Designing a minibinder against a Rieske iron-sulfur protein

A tryptophan, set in a loop between a proline and a histidine, is the landmark of this site on the target, a Rieske (2Fe-2S) protein from Alphaproteobacteria. The site also takes in a strand bearing a methionine and two glutamates, and a loop rich in valine and proline. Nothing here has been tested at the bench: the structures and all changes in binding are computed.

The target sequence: MSAATRYDVCAAEEVRVGALTPVPFGRATLVLTRLPCGSLRALAGRCPHQGAALQFGCVTGLMEGECDGAIAESRAGEVLRCPWHGFEFDLASGEPVVAPPAARRMRLRFFDVSEEAGRVIVSK

The starting binder, 67 residues long: QKKRYRIARLQLTSPSDKELSEEEIKKFLKSLGISVKSIRVFNDKKGKYYIVEDIDGNYYAVRKKNQ

Backbone model:
Amino acid sequence: MSAATRYDVCAAEEVRVGALTPVPFGRATLVLTRLPCGSLRALAGRCPHQGAALQFGCVTGLMEGECDGAIAESRAGEVLRCPWHGFEFDLASGEPVVAPPAARRMRLRFFDVSEEAGRVIVSK
Amino acid sequence: QKKRYRIARLQLTSPSDKELSEEEIKKFLKSLGISVKSIRVFNDKKGKYYIVEDIDGNYYAVRKKNQ
């Protein structure tokens, strides 16, 4: 049972809305991003489905279909899309957006993160 | 008001650039555990895509990922 260890992982200015910033975290990689509201998120860098490197994915919005086959985006910046099969996760909660059975139970793994004196601090 | 539904985007990856048949799309969907109710084909500026409804009422848009 351990107290949280705090790591200074990068300058806060390196973490931008709509972008994925990989940082070293021991032997692993974290992925940092900001929600449109400015909130930081720090997540384990591997997709829970098959371990794809999430740093090569993209940040998008919610997708909605219409009867004529059109697909529209809303709420840009709120969804992480995995680079392999395109599985999508809500960046605020880590929950899958609409998931096939193979990914339905998958969740992004978050770490506690804060911004202190211009630096990003992650707790494990 | 237009009726809209949440839709997941899926990518079918392949080492080949050839167009995939509907049979190949169904095999891909089965590998993900999707029980297909319907498949419809559409085109847009990015090319062909498939709108798939599963037996539980979930919707997926499937495109071929270019290498």

In the starting model, binder Y5 and I7 pair backbone to backbone with target G65 and M63, and binder Q11 does the same with target H85, next to the landmark W84. Binder L10, I34 and Y60 gather around target P100. Each step makes one or more replacements in the incumbent, the best design so far, and is judged against it.

Step 1. Binding with A8→G, L10→F and Y60→E is predicted to worsen. In the incumbent, A8 rests on target V98, L10 on target F87 and P100, and Y60 on that same proline. The variant has no reliable pose. A charge beside this nonpolar patch could be costly, as could a bulkier ring, but the effects cannot be separated. The starting design stays.

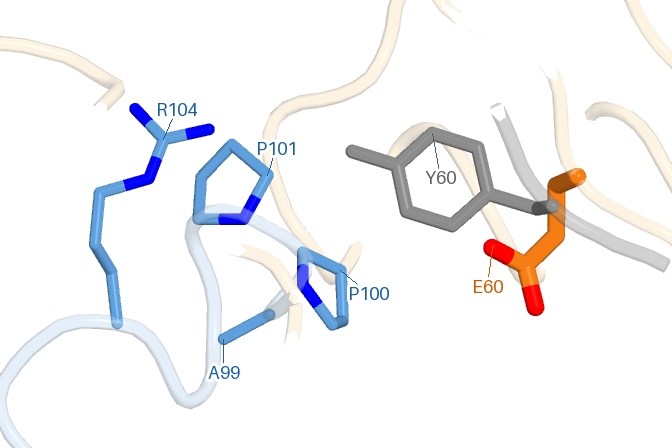
Y60→E near target P100 and R104, overlaid on the earlier pose, with the old side chain gray, the new one orange and target residues blue. Throughout, dashed lines are the polar contacts of just the one model drawn; the text counts only contacts that most of the models share.

Step 2. For R4→H, Y5→Q, L10→Y and Q11→N, the computed verdict is a loss. Binder R4 forms salt bridges with target E64 and E66, which a mostly neutral histidine would struggle to keep. The other replacements alter side chains lying against target G65, H85 and F87. The model cannot place the variant with confidence, so the damage could lie anywhere along these two binder strands.

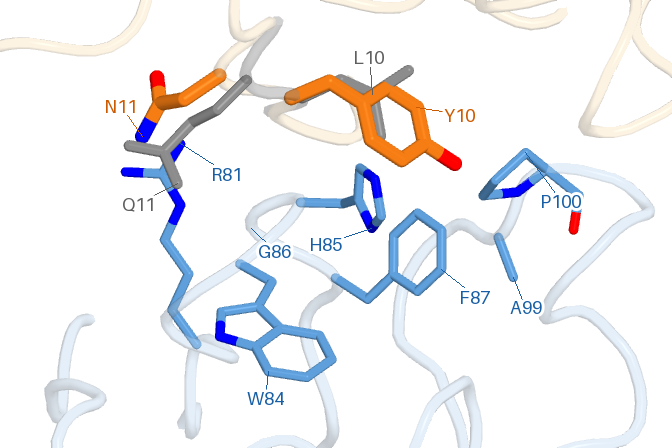
Q11→N and L10→Y, overlaid on the earlier pose, near target W84, H85, F87 and P100.

Step 3. The predicted outcome of Y5→L, L10→H and G33→W is a loss of affinity. Binder Y5 lies along target G65 and E66, while G33, in a binder loop, only grazes target P101. No dependable pose emerges. Polar histidine may suit target F87 and P100 less well than leucine does, though the lost tyrosine ring or the bulky tryptophan could equally be responsible.

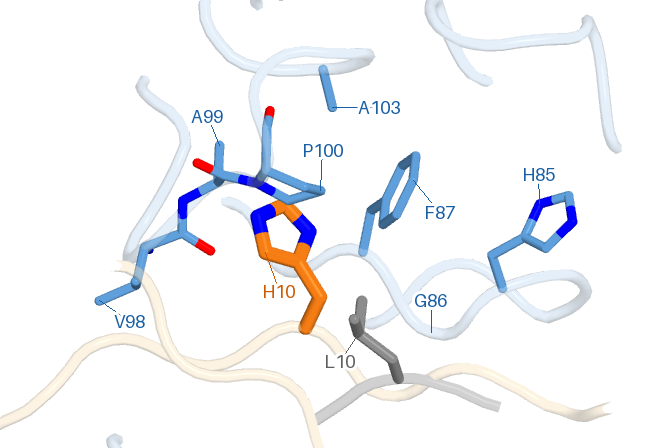
L10→H, overlaid on the earlier pose, among target F87, V98 and P100.

Step 4. A8→Q, R40→K, Y60→L and A61→I are expected to leave the binder holding the target less tightly. The two alanines sit by target V98 and I71, binder R40 hydrogen-bonds to the backbone of target C67, and binder Y60 covers target P100. Enlarging two small residues while removing a ring may spoil the fit, but the variant's placement is too uncertain to tell.

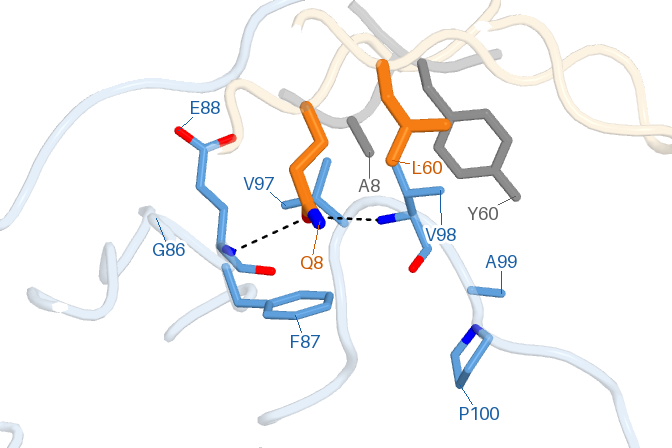
A8→Q and Y60→L beside target F87, E88, V98 and P100.

Step 5. With R63→E in place, the binder is predicted to bind more tightly. The arginine, on the binder's fifth strand, has no lasting contact with the target, whereas the glutamate forms a salt bridge with target R81. Binder R9 also lies near that arginine, so an acid plausibly eases a crowding of positive charge. R9 gains a hydrogen bond to the backbone of target G61, although binder Y5 and Q11 give up some of their bonds to the target backbone. This variant becomes the incumbent.

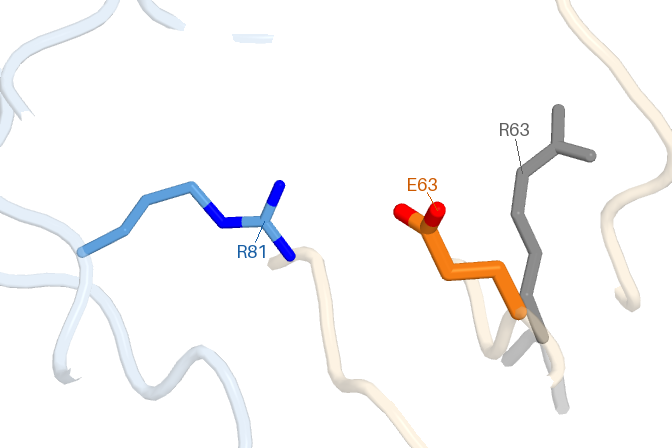
R63→E beside target R81.

Step 6. Modelled binding with Y60→M worsens. The tyrosine, also on the fifth strand, lies against target V98 and P100, and with methionine there the binder finds no convincing pose. This replacement comes alone, so the loss belongs to it. Hydrophobicity is apparently not enough: a flat, rigid ring probably fits against proline better than a flexible chain does.

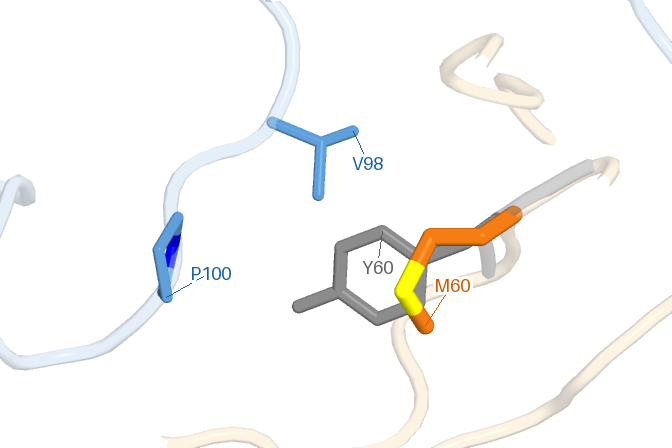
Y60→M beside target V98 and P100.

Step 7. For R6→Y, I7→Y, F42→Y and E63→Y, the model's verdict is a loss. Binder R6 leans on target L62 and V97, I7 nestles against target M63 through G65, and both I7 and F42 touch target I71. The variant cannot be placed reliably. Tyrosine cannot keep the salt bridge to target R81, and two new rings may crowd the paired strands.

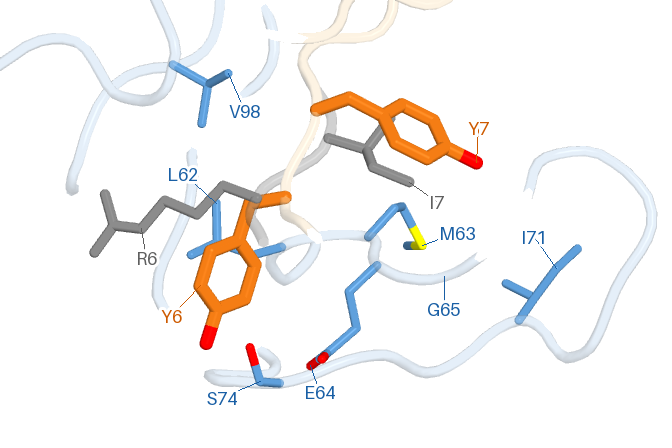
I7→Y and R6→Y near target L62, M63, I71 and V98.

Step 8. R6→L, F28→H, Y60→F and E63→Q bring a predicted loss of affinity. Glutamine removes the charge facing target R81, leucine shortens the side chain over target L62, and phenylalanine keeps the ring by target P100 but drops its hydroxyl. Binder F28 only brushes target H85 beforehand. Without a trustworthy pose, none of the four can be singled out.

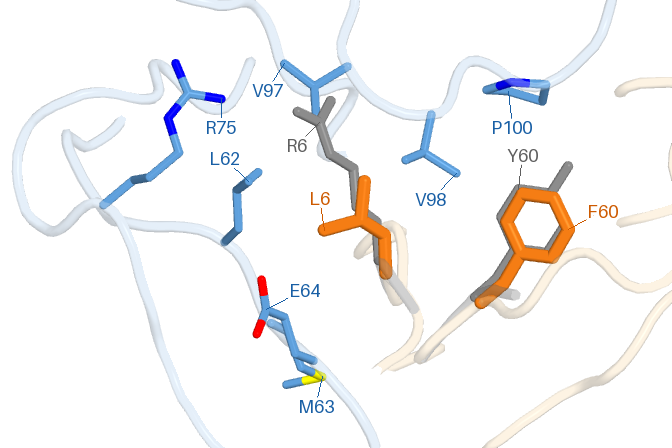
R6→L and Y60→F with target L62, R75, V98 and P100.

Step 9. N58→T, by the model's estimate, leaves the binder less tightly bound. The asparagine sits on the fifth strand against target V98, and the threonine variant has no well-defined pose. Branching close to the backbone may fit poorly here, but that one contact does not really explain the loss. The incumbent keeps N58.

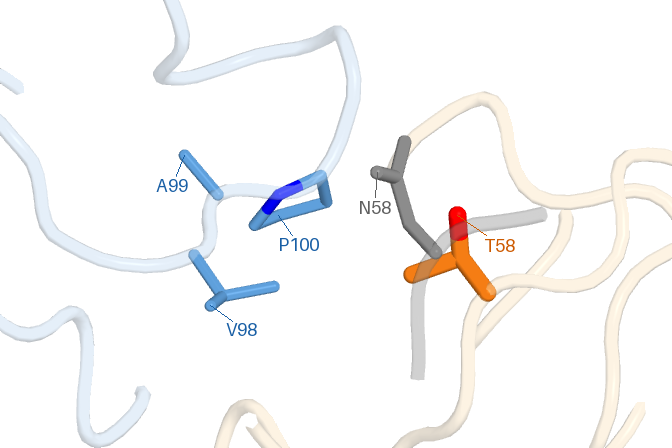
N58→T near target V98, A99 and P100.

Step 10. Once F28→Y is made, the binder is predicted to bind about as before. Phenylalanine on the binder's helix scarcely reaches target H85, while tyrosine hydrogen-bonds to that residue's backbone. The new bond may only repay the cost of taking the hydroxyl out of water. The replacement is not carried forward.

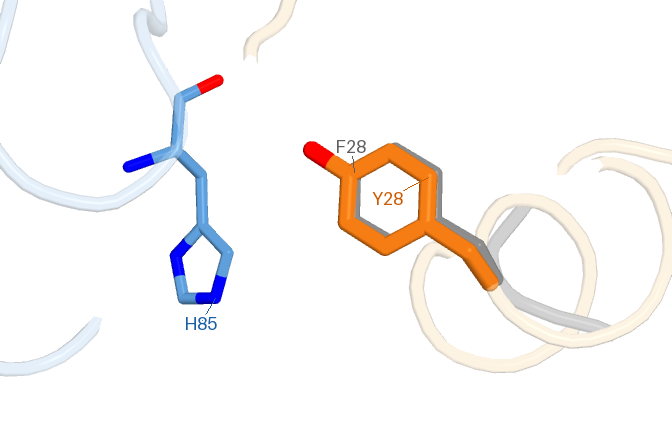
F28→Y beside target H85.

Step 11. Predicted binding with K3→H, Y5→F, A8→G and F42→L improves greatly. Locally, little changes: H3 remains peripheral, F5 keeps the backbone pairing with target G65, L42 still meets target I71, and G8 only skims target V98. Elsewhere, binder R6 shifts from target V97 to V98, which binder N58 releases, while binder L10 and Q11 settle onto target P100 and G86. Removing the alanine methyl may let the second strand seat more closely, but no replacement is isolated, and A8→G was also part of the loss in step 1. All four enter the incumbent.

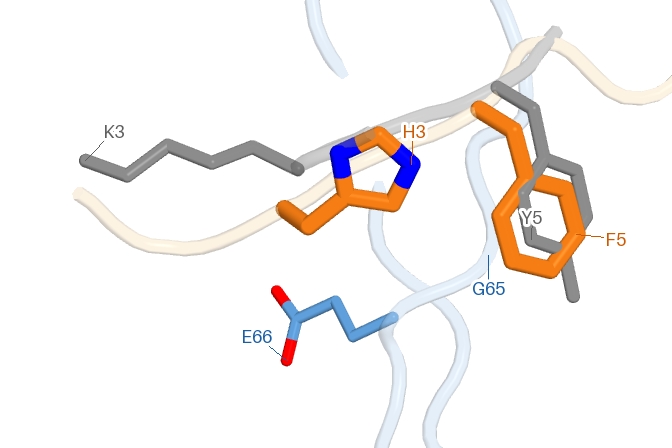
Y5→F and K3→H alongside target G65 and E66.

Step 12. For R9→M, L10→E, Q11→T and G33→F, the computed verdict is a heavy loss. Binder R9 hydrogen-bonds to target T60 and G61 and forms a salt bridge with target E88, a polar network that methionine cannot reproduce. Glutamate brings charge to target F87 and P100, and threonine shortens the side chain lying over target R81 and H85. No credible pose remains, and any of these, or the ring replacing the loop glycine, may contribute.

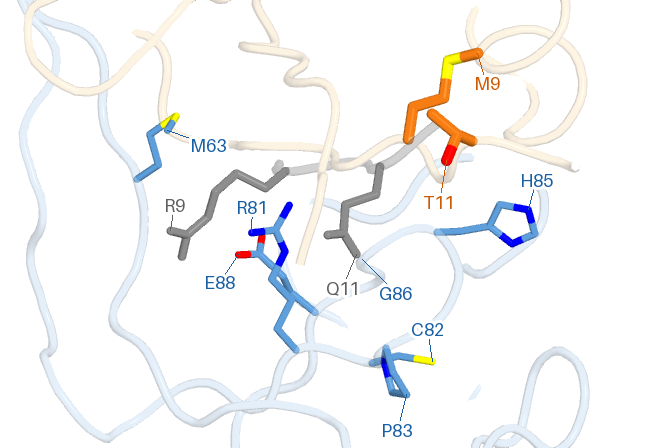
R9→M and Q11→T, overlaid on the earlier pose, near target M63, R81, H85 and E88.

Step 13. The predicted outcome of T13→F, V41→L and Y49→F is essentially unchanged affinity. Binder F13 makes a new contact with target W84, L41 stays out of the interface, and F49 keeps target M63 but lets go of target I71. Binder Q11 gains hydrogen bonds to target R81 and W84, while binder E63 loses its salt bridge. The gains and losses seem to cancel, and the incumbent stands.

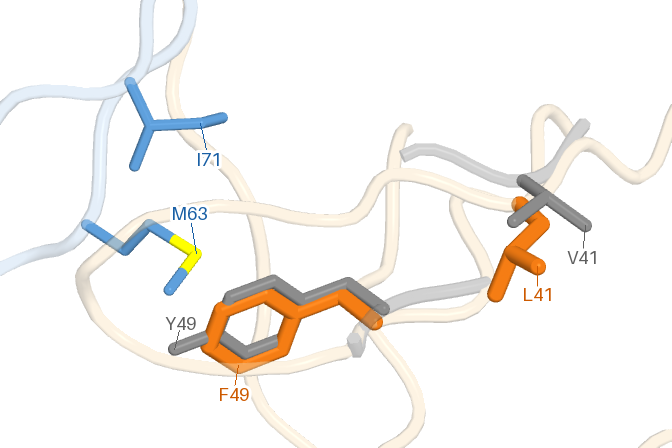
Y49→F and V41→L with target M63 and I71.

Step 14. K2→Y, R4→Y, L10→Y and Q11→H are expected to leave the binder far less tightly bound. Binder K2 and R4 both pair with target E66, and R4 with target E64 as well; tyrosines offer these acids no countercharge. The other two replacements put rings against target F87 and H85, where space may be limited. The model cannot settle on a pose, so both explanations remain inferences.

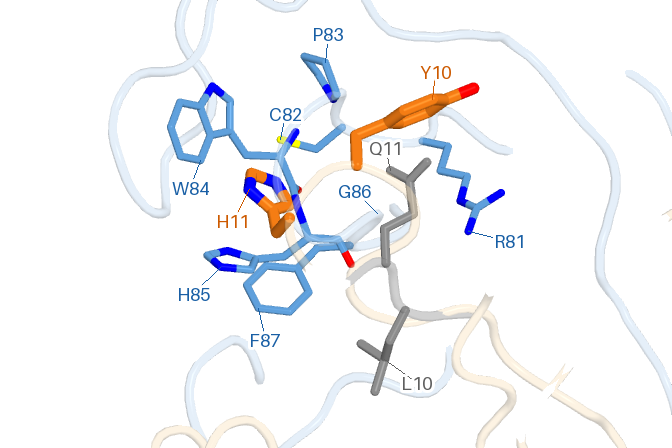
Q11→H and L10→Y, overlaid on the earlier pose, beside target R81, W84, H85 and F87.

Step 15. With F5→H, R6→V, F28→L and Y60→R in place, modelled binding is much looser. H5 keeps the backbone bond to target G65 but loses the packing there, V6 reaches target L62 but no longer V98, and L28 falls short of target H85. Binder Y60 lies on target P100 and hydrogen-bonds to target R104, whereas the arginine turns to target V98 and A99. Binder L10 and L32 also come off the proline. This widespread loss of packing probably accounts for the result.

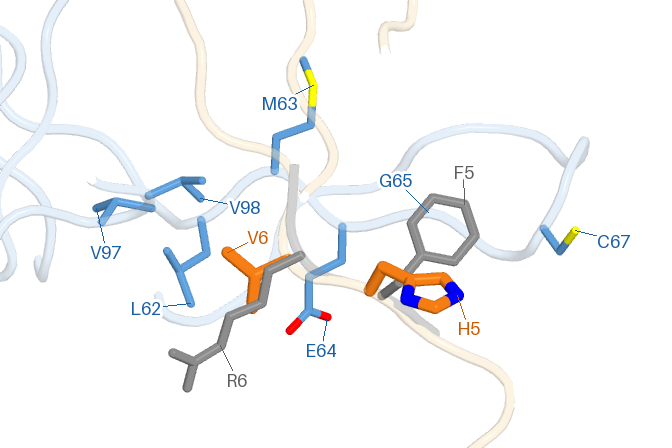
R6→V and F5→H along target L62, G65 and V98.

Step 16. Binding with L42→Y is computed to worsen. Either side chain, on the binder's third strand, touches target I71, but with tyrosine there binder Y49 loses its own contact with that isoleucine. The larger, more polar residue may compete with its neighbor for a small nonpolar surface. Leucine stays.

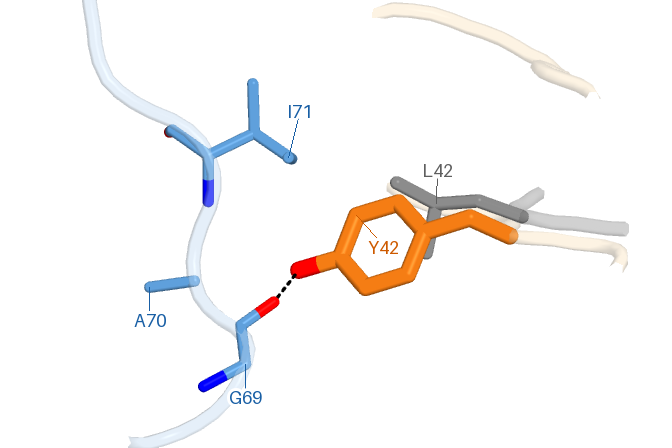
L42→Y near target G69, A70 and I71.

Step 17. For S16→K, D17→N and I34→V, the predicted verdict is a gain. Binder loop positions 16 and 17 have no persistent target contact before or after, and V34 rests on target P100 as the isoleucine does. The contacts therefore do not explain the improvement, though a more positive binder might suit this glutamate-rich site. All three replacements are kept.

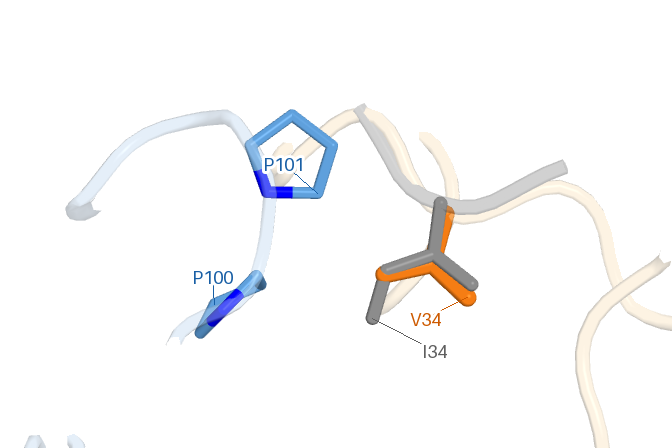
I34→V beside target P100 and P101.

The best design overall is the incumbent from step 17, which carries K3→H, Y5→F, A8→G, S16→K, D17→N, I34→V, F42→L and R63→E. It is predicted to bind far better than the start, and its interface is modelled with confidence.

The final sequence: QKHRFRIGRLQLTSPKNKELSEEEIKKFLKSLGVSVKSIRVLNDKKGKYYIVEDIDGNYYAVEKKNQ

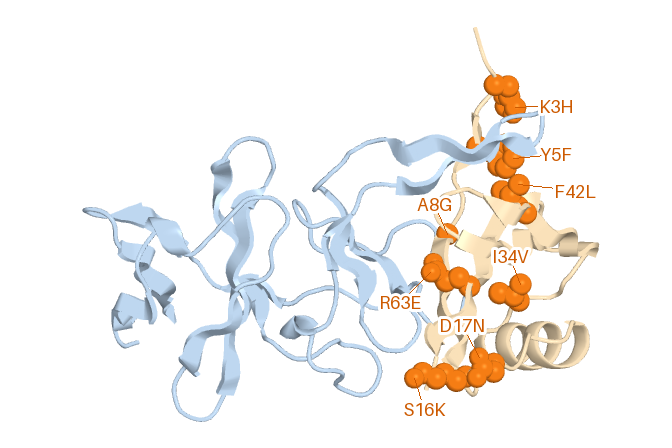
The whole final complex, with the target pale blue, the binder pale orange and the side chains that differ from the start as orange spheres.

Against this target, the predictions favor a binder that pairs its backbone with target G65, M63 and H85 through positions 5, 7 and 11, here phenylalanine, isoleucine and glutamine. Around that frame they favor matched charges: basic residues at binder positions 2 and 4 for target E64 and E66, arginine at 9 for target T60 and E88, and glutamate at 63 for target R81. Only the last of these is supported by a replacement made alone.

The nonpolar surfaces appear selective about shape. The favored binder has leucines at 10 and 32 against target F87 and P100, tyrosine at 60 and an aliphatic residue at 34 on that proline, and leucine at 42 sharing target I71 with binder Y49. Position 28 accepts phenylalanine or tyrosine. The predictions argue directly against methionine at 60, threonine at 58 and tyrosine at 42. Less directly, since those replacements come in groups, they discourage rings or charge at 10, other substitutes for Y60, and stripping the basic residues that face the target's glutamates.